# Minibinder variants against a Clostridia nucleotidyltransferase domain protein

The target is a polymerase beta nucleotidyltransferase domain-containing protein from Clostridia.

Target sequence: MKNRPVSQEYLENLRRAWQERARRKKEDMEKLRREALLKASAAAAHLKAKYGAAAVYLFGSLAGGGHFCKSSDIDLLVEGFPPEKSYWRMLVELEEITSPLEVSVVLAEDAVPGLREKARKEGILL

Starting binder: SKRRRRAIKRMAKNAFLEVMSVPPGSERLLAVKRSAVERMRQVARRYPTPQVLKWYRRLVKRIF

Folding the sequences together gives this model.
């Protein structure tokens, strides 16, 4: 009883199971993206309120609609961060806001030349 | 790599937090600052990417 042809019902069940898994994965990703956007907005509000940041742009996979998962970063570009304030104190504060998601903060003055333009054109102003 | 970048960020964060845990009048504060900076200087020398160098400069600027 080797090499018996696979039944059409068996193949359809495999196809259905795979389709259901794909749909659940998409739903989970969309839920995670919504949570991440709320946390990014909260992080931006903190930067504006405590640090007087002039603008905060969301960029990277969360802004571009690409694949976003639990190991993805919230990527922020910050304009107008005061030079007398601690970058690392600010980052610790933001990590508390975005936990368990990682946050990556690039100050505008530290950004490579193309990144500022890309964040302004393709990112989300928070 | 993303894993390496995150490990280095965690090291810099922990160095910052270690310094901030020492009371402002402590006799040991300068030694703790110097130790934290030297550890991160070694990381920055080994992995001198633009991001790591910026983290290192921002750490040194705030600590001293």
């Amino acid at each position: 009883m080797k090499n018996r042809p696979v039944s059409q019902e068996y193949l359809e069940n495999l196809r259905r199971a795979w389709q259901e898994r794909a749909r659940r994965k998409k739903e989970d990703m969309e839920k995670l993206r919504r949570e991440a956007l709320l946390k990014a907005s909260a992080a931006a509000a903190h930067l504006k309120a405590k640090y007087g940041a002039a603008a905060v742009y969301l960029f990277g996979s969360l802004a571009g609609g690409g694949h976003f998962c639990k190991s993805s970063d919230i990527d922020l570009l910050v304009e107008g961060f005061p030079p007398e304030k601690s970058y690392w104190r600010m980052l610790v504060e933001l990590e508390e806001i975005t936990s368990p998601l990682e946050v990556s903060v690039v100050l505008a003055e530290d950004a490579v030349p193309g990144l500022r333009e890309k964040a302004r054109k393709e990112g989300i102003l928070l | 790599s993303k894993r390496r970048r995150r490990a280095i960020k965690r090291m810099a964060k922990n160095a910052f937090l270690e310094v901030m845990s020492v009371p402002p009048g402590s006799e040991r504060l300068l030694a703790v600052k110097r130790s934290a900076v030297e550890r991160m200087r070694q990381v920055a020398r080994r992995y001198p990417t633009p991001q790591v160098l910026k983290w290192y400069r921002r750490l040194v600027k705030r600590i001293f």

Nothing here has been measured in the laboratory: all structures and effects on binding are computed predictions.

## The surface around target Trp88

Design 1. Binder Lys9, on helix 1, lies against target Trp88 and Leu91, forms salt bridges with Glu95 and Glu102, and hydrogen bonds to the Val103 backbone. What does K9Y do to the starting design?

Result: The modelled interface deteriorates sharply, and the start remains the running best. The variant cannot be placed reliably on the target. Lysine probably suits this site because its hydrocarbon stem meets nonpolar residues while its charged tip meets acidic ones, a pairing tyrosine cannot supply.

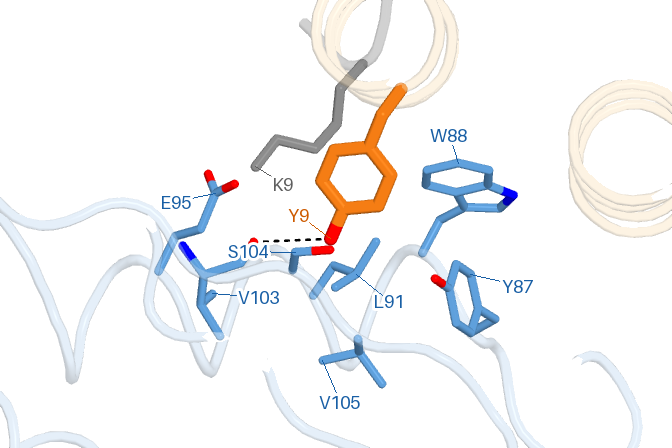
K9Y beside target Trp88, Leu91, Glu95 and Val103, with the old side chain gray, the new one orange and target residues blue. Each close-up shows one of several predicted models, with close polar atoms joined by dashes; the text goes by what most predictions agree on, which may be fewer bonds.

Design 2. On helix 3, binder Trp55 rests against target Tyr87 and Trp88 and makes a backbone hydrogen bond to the latter. How does W55L fare?

Result: It comes out far behind in the prediction, with no dependable binding arrangement. Leucine is still hydrophobic, but likely too small to replace a broad indole ring against the target's aromatic residues.

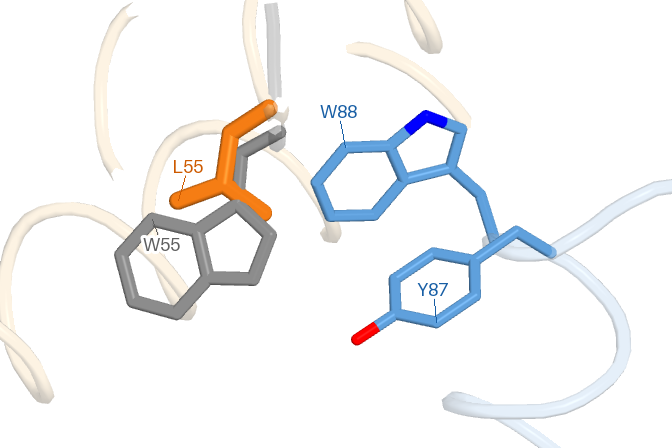
W55L with target Tyr87 and Trp88.

Design 3. Binder Phe16, on helix 1, touches target Trp88 and Arg89. What happens when F16W enlarges its ring?

Result: The modelled interface deteriorates, so Phe16 stays. Tryptophan keeps those contacts and reaches target Val92, while binder Lys13 settles against target Glu95. However, the salt bridges from binder Arg5 to target Asp73 and from binder Lys9 to target Glu95 disappear, as does the backbone hydrogen bond of binder Trp55. The extra bulk may shift the binder enough to disturb distant contacts.

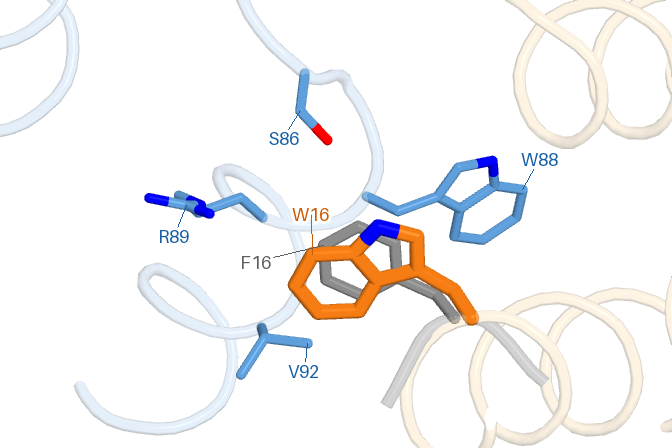
F16W with target Trp88, Arg89 and Val92.

Design 4. F16Q replaces the same ring, next to target Trp88 and Arg89, with a flexible amide. What follows?

Result: This design falls well behind in the prediction, and its position on the target is uncertain. A polar amide probably makes a poor substitute for a flat, nonpolar face.

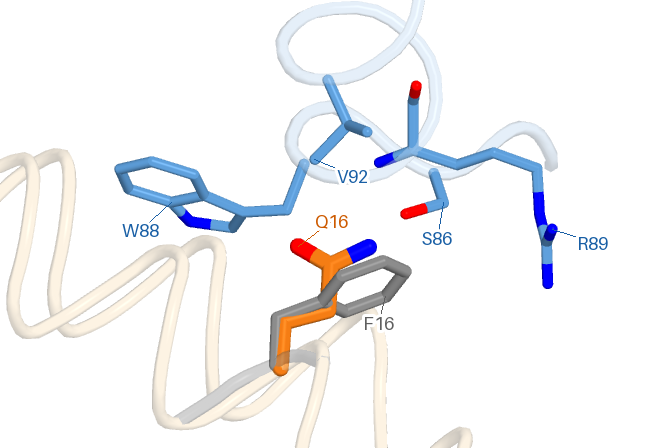
F16Q laid onto the earlier design's pose, near target Trp88, Arg89 and Val92.

Design 5. F16D puts a negative charge where the binder's ring meets target Trp88 and the positive Arg89. How does the interface respond?

Result: The modelled interface deteriorates greatly, and no trustworthy complex emerges. Any attraction to the arginine seems insufficient to repay the loss of the ring and the cost of stripping water from a carboxylate.

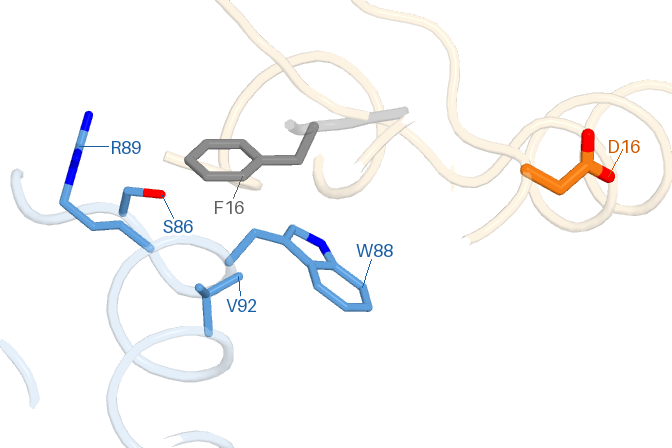
F16D laid onto the earlier design's pose, near target Trp88 and Arg89.

## The loops at target Ser86 and Ser71

Design 6. Binder Arg62, near the end of helix 3, leans on target Ser86. What is the effect of R62K, which keeps the charge?

Result: The modelled interface improves, and this design becomes the running best. Lys62 still touches target Ser86, although binder Lys61 loses its hydrogen bond to the backbone of target Pro83. The slimmer lysine may fit the loop more easily, but the contacts do not explain the gain.

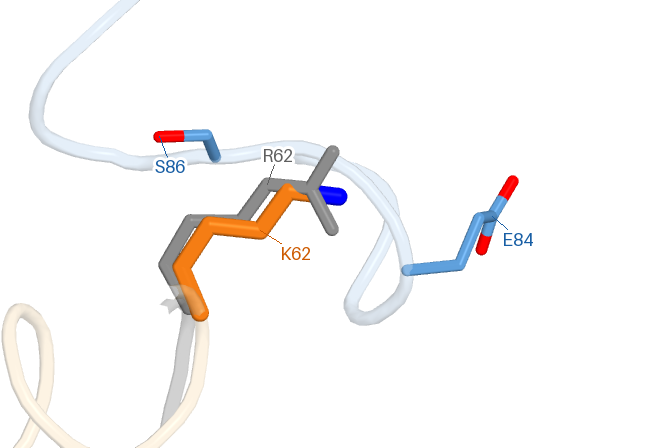
R62K with target Glu84 and Ser86.

Design 7. At the start of helix 1, binder Lys2 hydrogen bonds to the backbone of target Ser71. Where does K2T leave the design?

Result: It comes out behind in the prediction, and Lys2 is kept. Thr2 makes no lasting contact with the target, probably because it is too short to reach the loop.

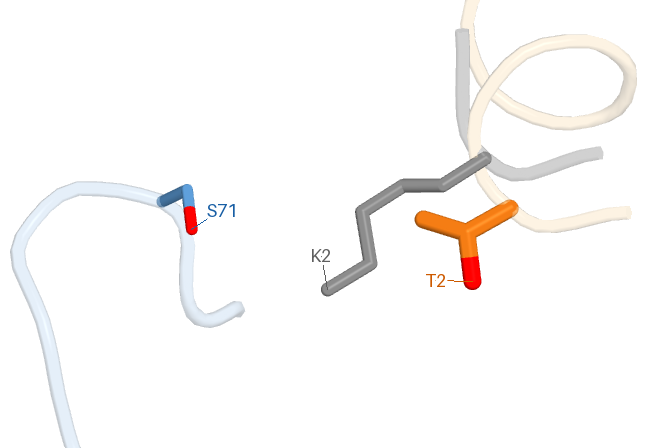
K2T with target Ser71.

Design 8. In the running best, binder Lys62 sits against target Ser86. What does the neutral amide of K62Q bring?

Result: The prediction is essentially level, so Lys62 stays. Gln62 touches target Ser86 and Tyr87 and hydrogen bonds to Ser86 and to the backbones of Tyr87 and Trp88. These new bonds may do little more than replace bonds to water.

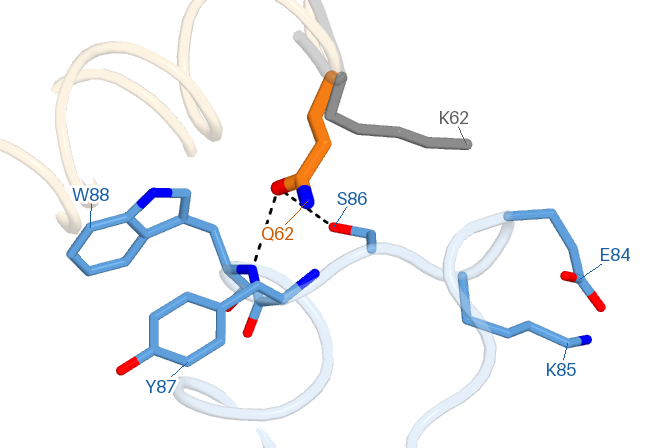
K62Q with target Ser86, Tyr87 and Trp88.

## Helix 1 against target Trp88 and Asp73

Design 9. Binder Phe16 presents an aromatic ring to target Trp88 and Arg89. How does F16L, nonpolar but aliphatic, compare?

Result: It lands far behind in the prediction, without a convincing placement on the target. Hydrophobic character alone appears insufficient, which suggests that the ring's shape matters.

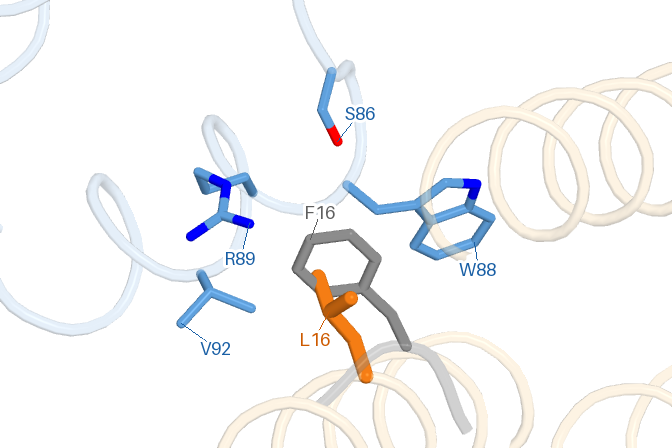
F16L with target Trp88, Arg89 and Val92.

Design 10. F16H offers target Trp88 and Arg89 a different aromatic ring in place of the binder's phenyl. What is the outcome?

Result: Here the modelled interface deteriorates severely, and the binding arrangement is unresolved. Histidine is smaller and more polar than phenylalanine, so flatness alone is probably insufficient too.

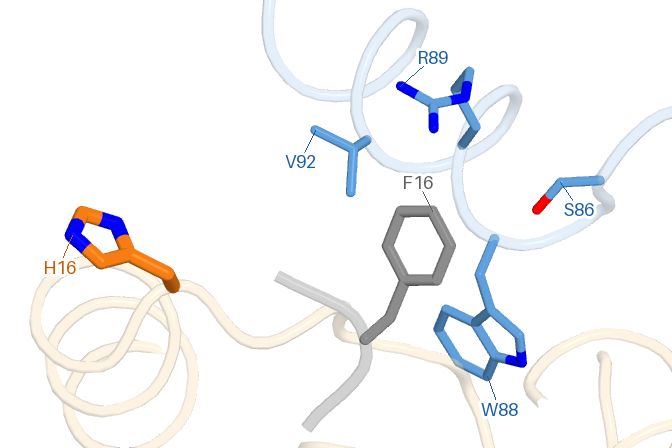
F16H laid onto the earlier design's pose, near target Trp88, Arg89 and Val92.

Design 11. Binder Arg6 forms a salt bridge with target Asp73, hydrogen bonds to the Ser71 backbone and lies along Glu102. What comes of R6F?

Result: The design drops far behind in the prediction and yields no reliable complex. A rigid, nonpolar ring may be hard to accommodate among these polar, acidic loops.

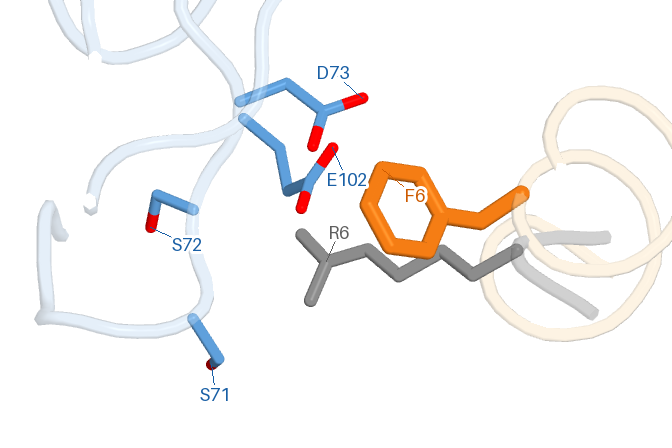
R6F with target Ser71, Asp73 and Glu102.

Design 12. F16V swaps the binder ring that touches target Trp88 and Arg89 for a short, branched side chain. How does it do?

Result: The modelled interface deteriorates markedly. Val16 touches target Trp88 and Val92, and binder Met20 takes over the contact with target Arg89, but binder Trp55 parts from target Tyr87. Valine likely leaves a gap that this rearrangement fills poorly.

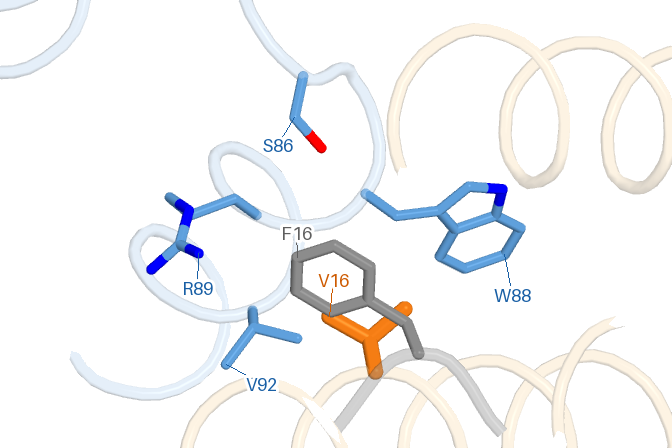
F16V with target Trp88, Arg89 and Val92.

Design 13. R6M puts a long, flexible, uncharged chain where binder Arg6 meets target Ser71, Asp73 and Glu102. What happens?

Result: The mutation leaves the design far behind in the prediction. Met6 keeps the contact with target Glu102 but loses the salt bridge and hydrogen bond, while binder Lys61 regains its bond to target Pro83. The lost polar contacts may matter in this version of the binder, though they need not be the whole cause.

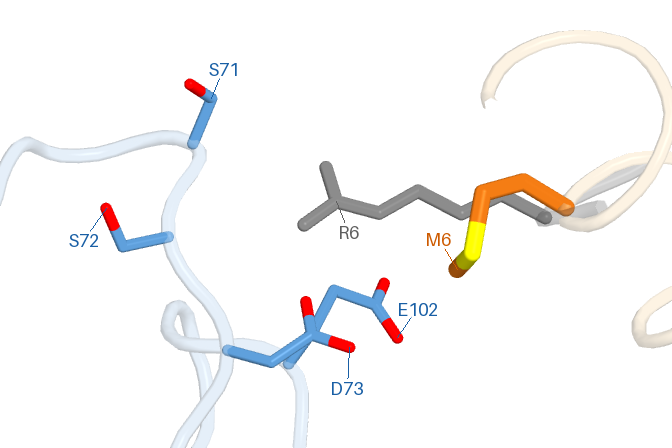
R6M with target Ser71, Asp73 and Glu102.

## Helix 3 against target Tyr87 and Asp110

Design 14. Binder Arg58 lies against target Tyr87 and forms salt bridges with Glu109 and Asp110. What does R58H do?

Result: It comes out ahead in the prediction and joins R62K in the running best. His58 stays against target Tyr87 and trades the salt bridges for a hydrogen bond to Asp110, while binder Phe16 gains contact with target Val92. A compact polar ring may serve both neighbours well, and exposed salt bridges are often worth less than they appear.

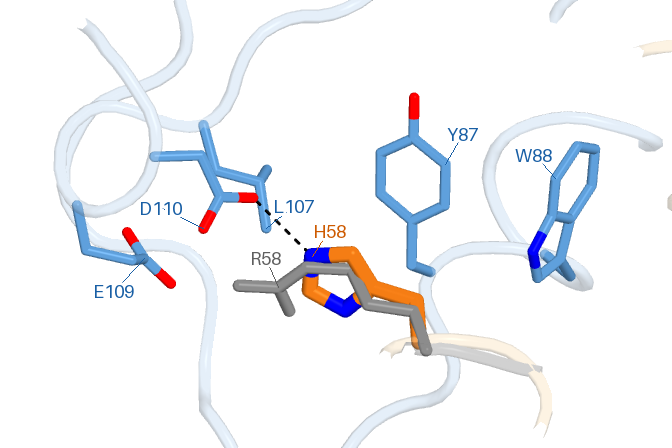
R58H with target Tyr87, Glu109 and Asp110.

Design 15. One helical turn away, binder Lys54 touches target Asp110 and hydrogen bonds to its backbone. What follows when K54A trims it to a methyl group?

Result: The modelled interface improves, making K54A+R58H+R62K the running best. Ala54 still touches target Asp110, without the hydrogen bond. Binder Trp55 gains a hydrogen bond to target Tyr87, while binder Phe16 and Leu17 lose contact with target Val92. Alanine favors helices, and its small size may let helix 3 seat better.

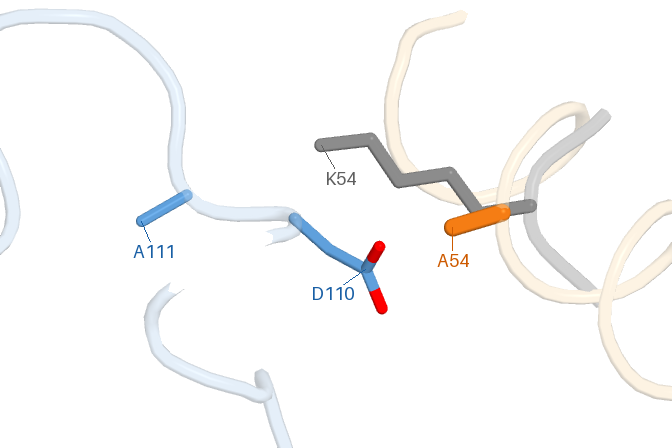
K54A with target Asp110 and Ala111.

## The aromatic patch and its flanking loops

Design 16. With helix 3 altered, binder Phe16 still meets target Trp88 and Arg89. How does F16V fare in this setting?

Result: It comes out behind in the prediction, so Phe16 remains. Val16 reaches only target Trp88, and binder Arg10 loses a salt bridge that it makes with target Glu102 in the running best. The penalty is smaller than before, but valine again seems too short for the site.

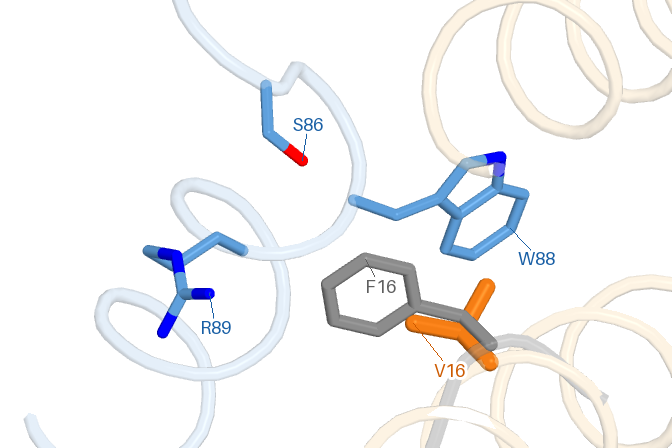
F16V with target Ser86, Trp88 and Arg89.

Design 17. Binder Arg6 still bonds to target Ser71 and Asp73 and touches Glu102. What is the effect of R6L?

Result: The modelled interface holds about steady, and Arg6 is retained. Leu6 keeps only the contact with target Glu102, just as methionine does, so the contacts do not explain their different outcomes. Leucine's shape may fit better, or the mutations at binder positions 54 and 58 may make arginine's bonds dispensable; these designs cannot separate the two ideas.

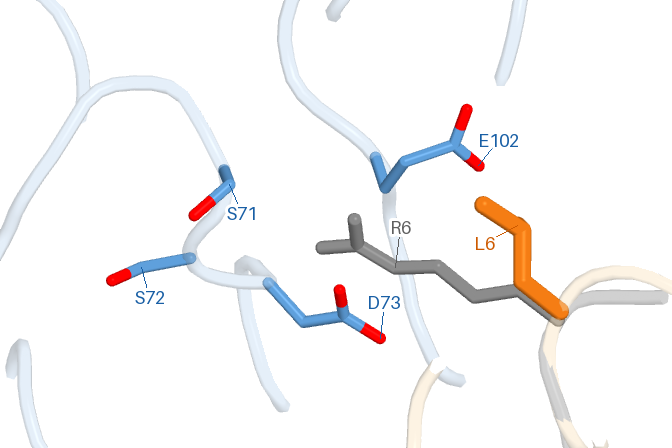
R6L with target Ser71, Asp73 and Glu102.

Design 18. Binder His58 rests on target Tyr87 and hydrogen bonds to Asp110. Where does the nonpolar H58I place the design?

Result: Far behind in the prediction, so His58 stays. Ile58 touches target Tyr87 and Trp88 but cannot make the hydrogen bond. Binder Lys9 and Leu59 lose contact with target Trp88, and binder Trp55 loses its backbone hydrogen bond to it. The branched side chain may crowd that tryptophan and unsettle its other partners.

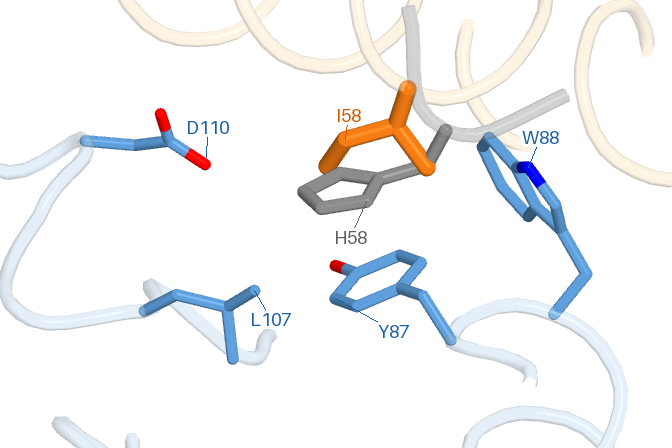
H58I with target Tyr87, Trp88 and Asp110.

Design 19. In the running best, binder Lys61 hydrogen bonds to the backbone of target Pro83. What happens when K61G removes the side chain?

Result: The two designs are about even in the prediction, and Lys61 is kept. Gly61 has no persistent contact with the target. The bond comes and goes among these designs and probably contributes little.

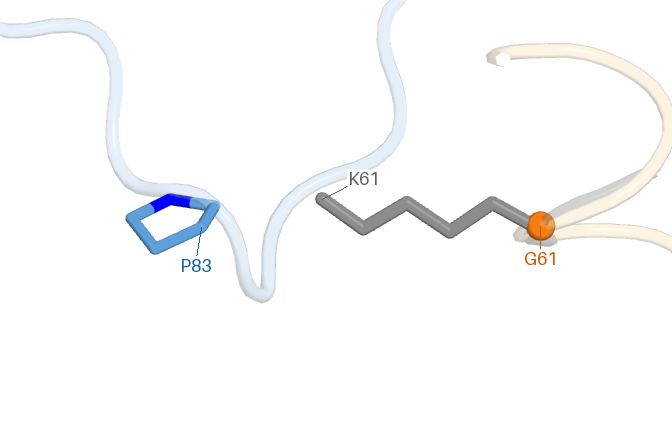
K61G with target Pro83.

## The whole interface

The best design overall is K54A+R58H+R62K, which comes out far ahead of the start in the prediction and has a confidently modelled interface.

Final binder: SKRRRRAIKRMAKNAFLEVMSVPPGSERLLAVKRSAVERMRQVARRYPTPQVLAWYRHLVKKIF

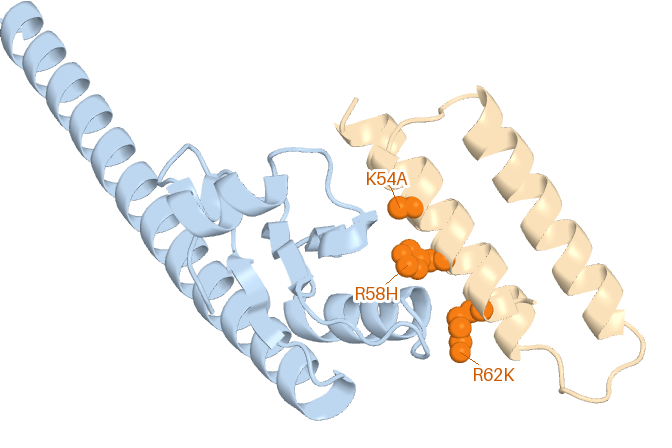
The final complex, with the target pale blue, the binder pale orange and the side chains changed by K54A+R58H+R62K as orange spheres.

The predictions favor a binder that surrounds target Trp88, using Lys9, Ala12, Lys13 and Phe16 from helix 1 and Trp55 and Leu59 from helix 3. At binder position 16 they favor phenylalanine over every larger, smaller, aliphatic or polar replacement tried. Position 55 appears to need a broad aromatic ring, and position 9 a long, positive chain that reaches target Glu95 and Glu102, though each inference rests on one mutation.

Along helix 3, they favor a small alanine at position 54, a compact polar histidine at 58 facing target Tyr87 and Asp110, and lysine or glutamine over arginine at 62. Position 61 tolerates glycine. Near target Ser71 and Asp73, they favor lysine at binder position 2 and arginine at 6, where leucine does about as well in the final design.

The changes to avoid, on these predictions, are replacing binder Phe16, shortening Lys2 or Trp55, and placing tyrosine at position 9, phenylalanine or methionine at 6, or isoleucine at 58.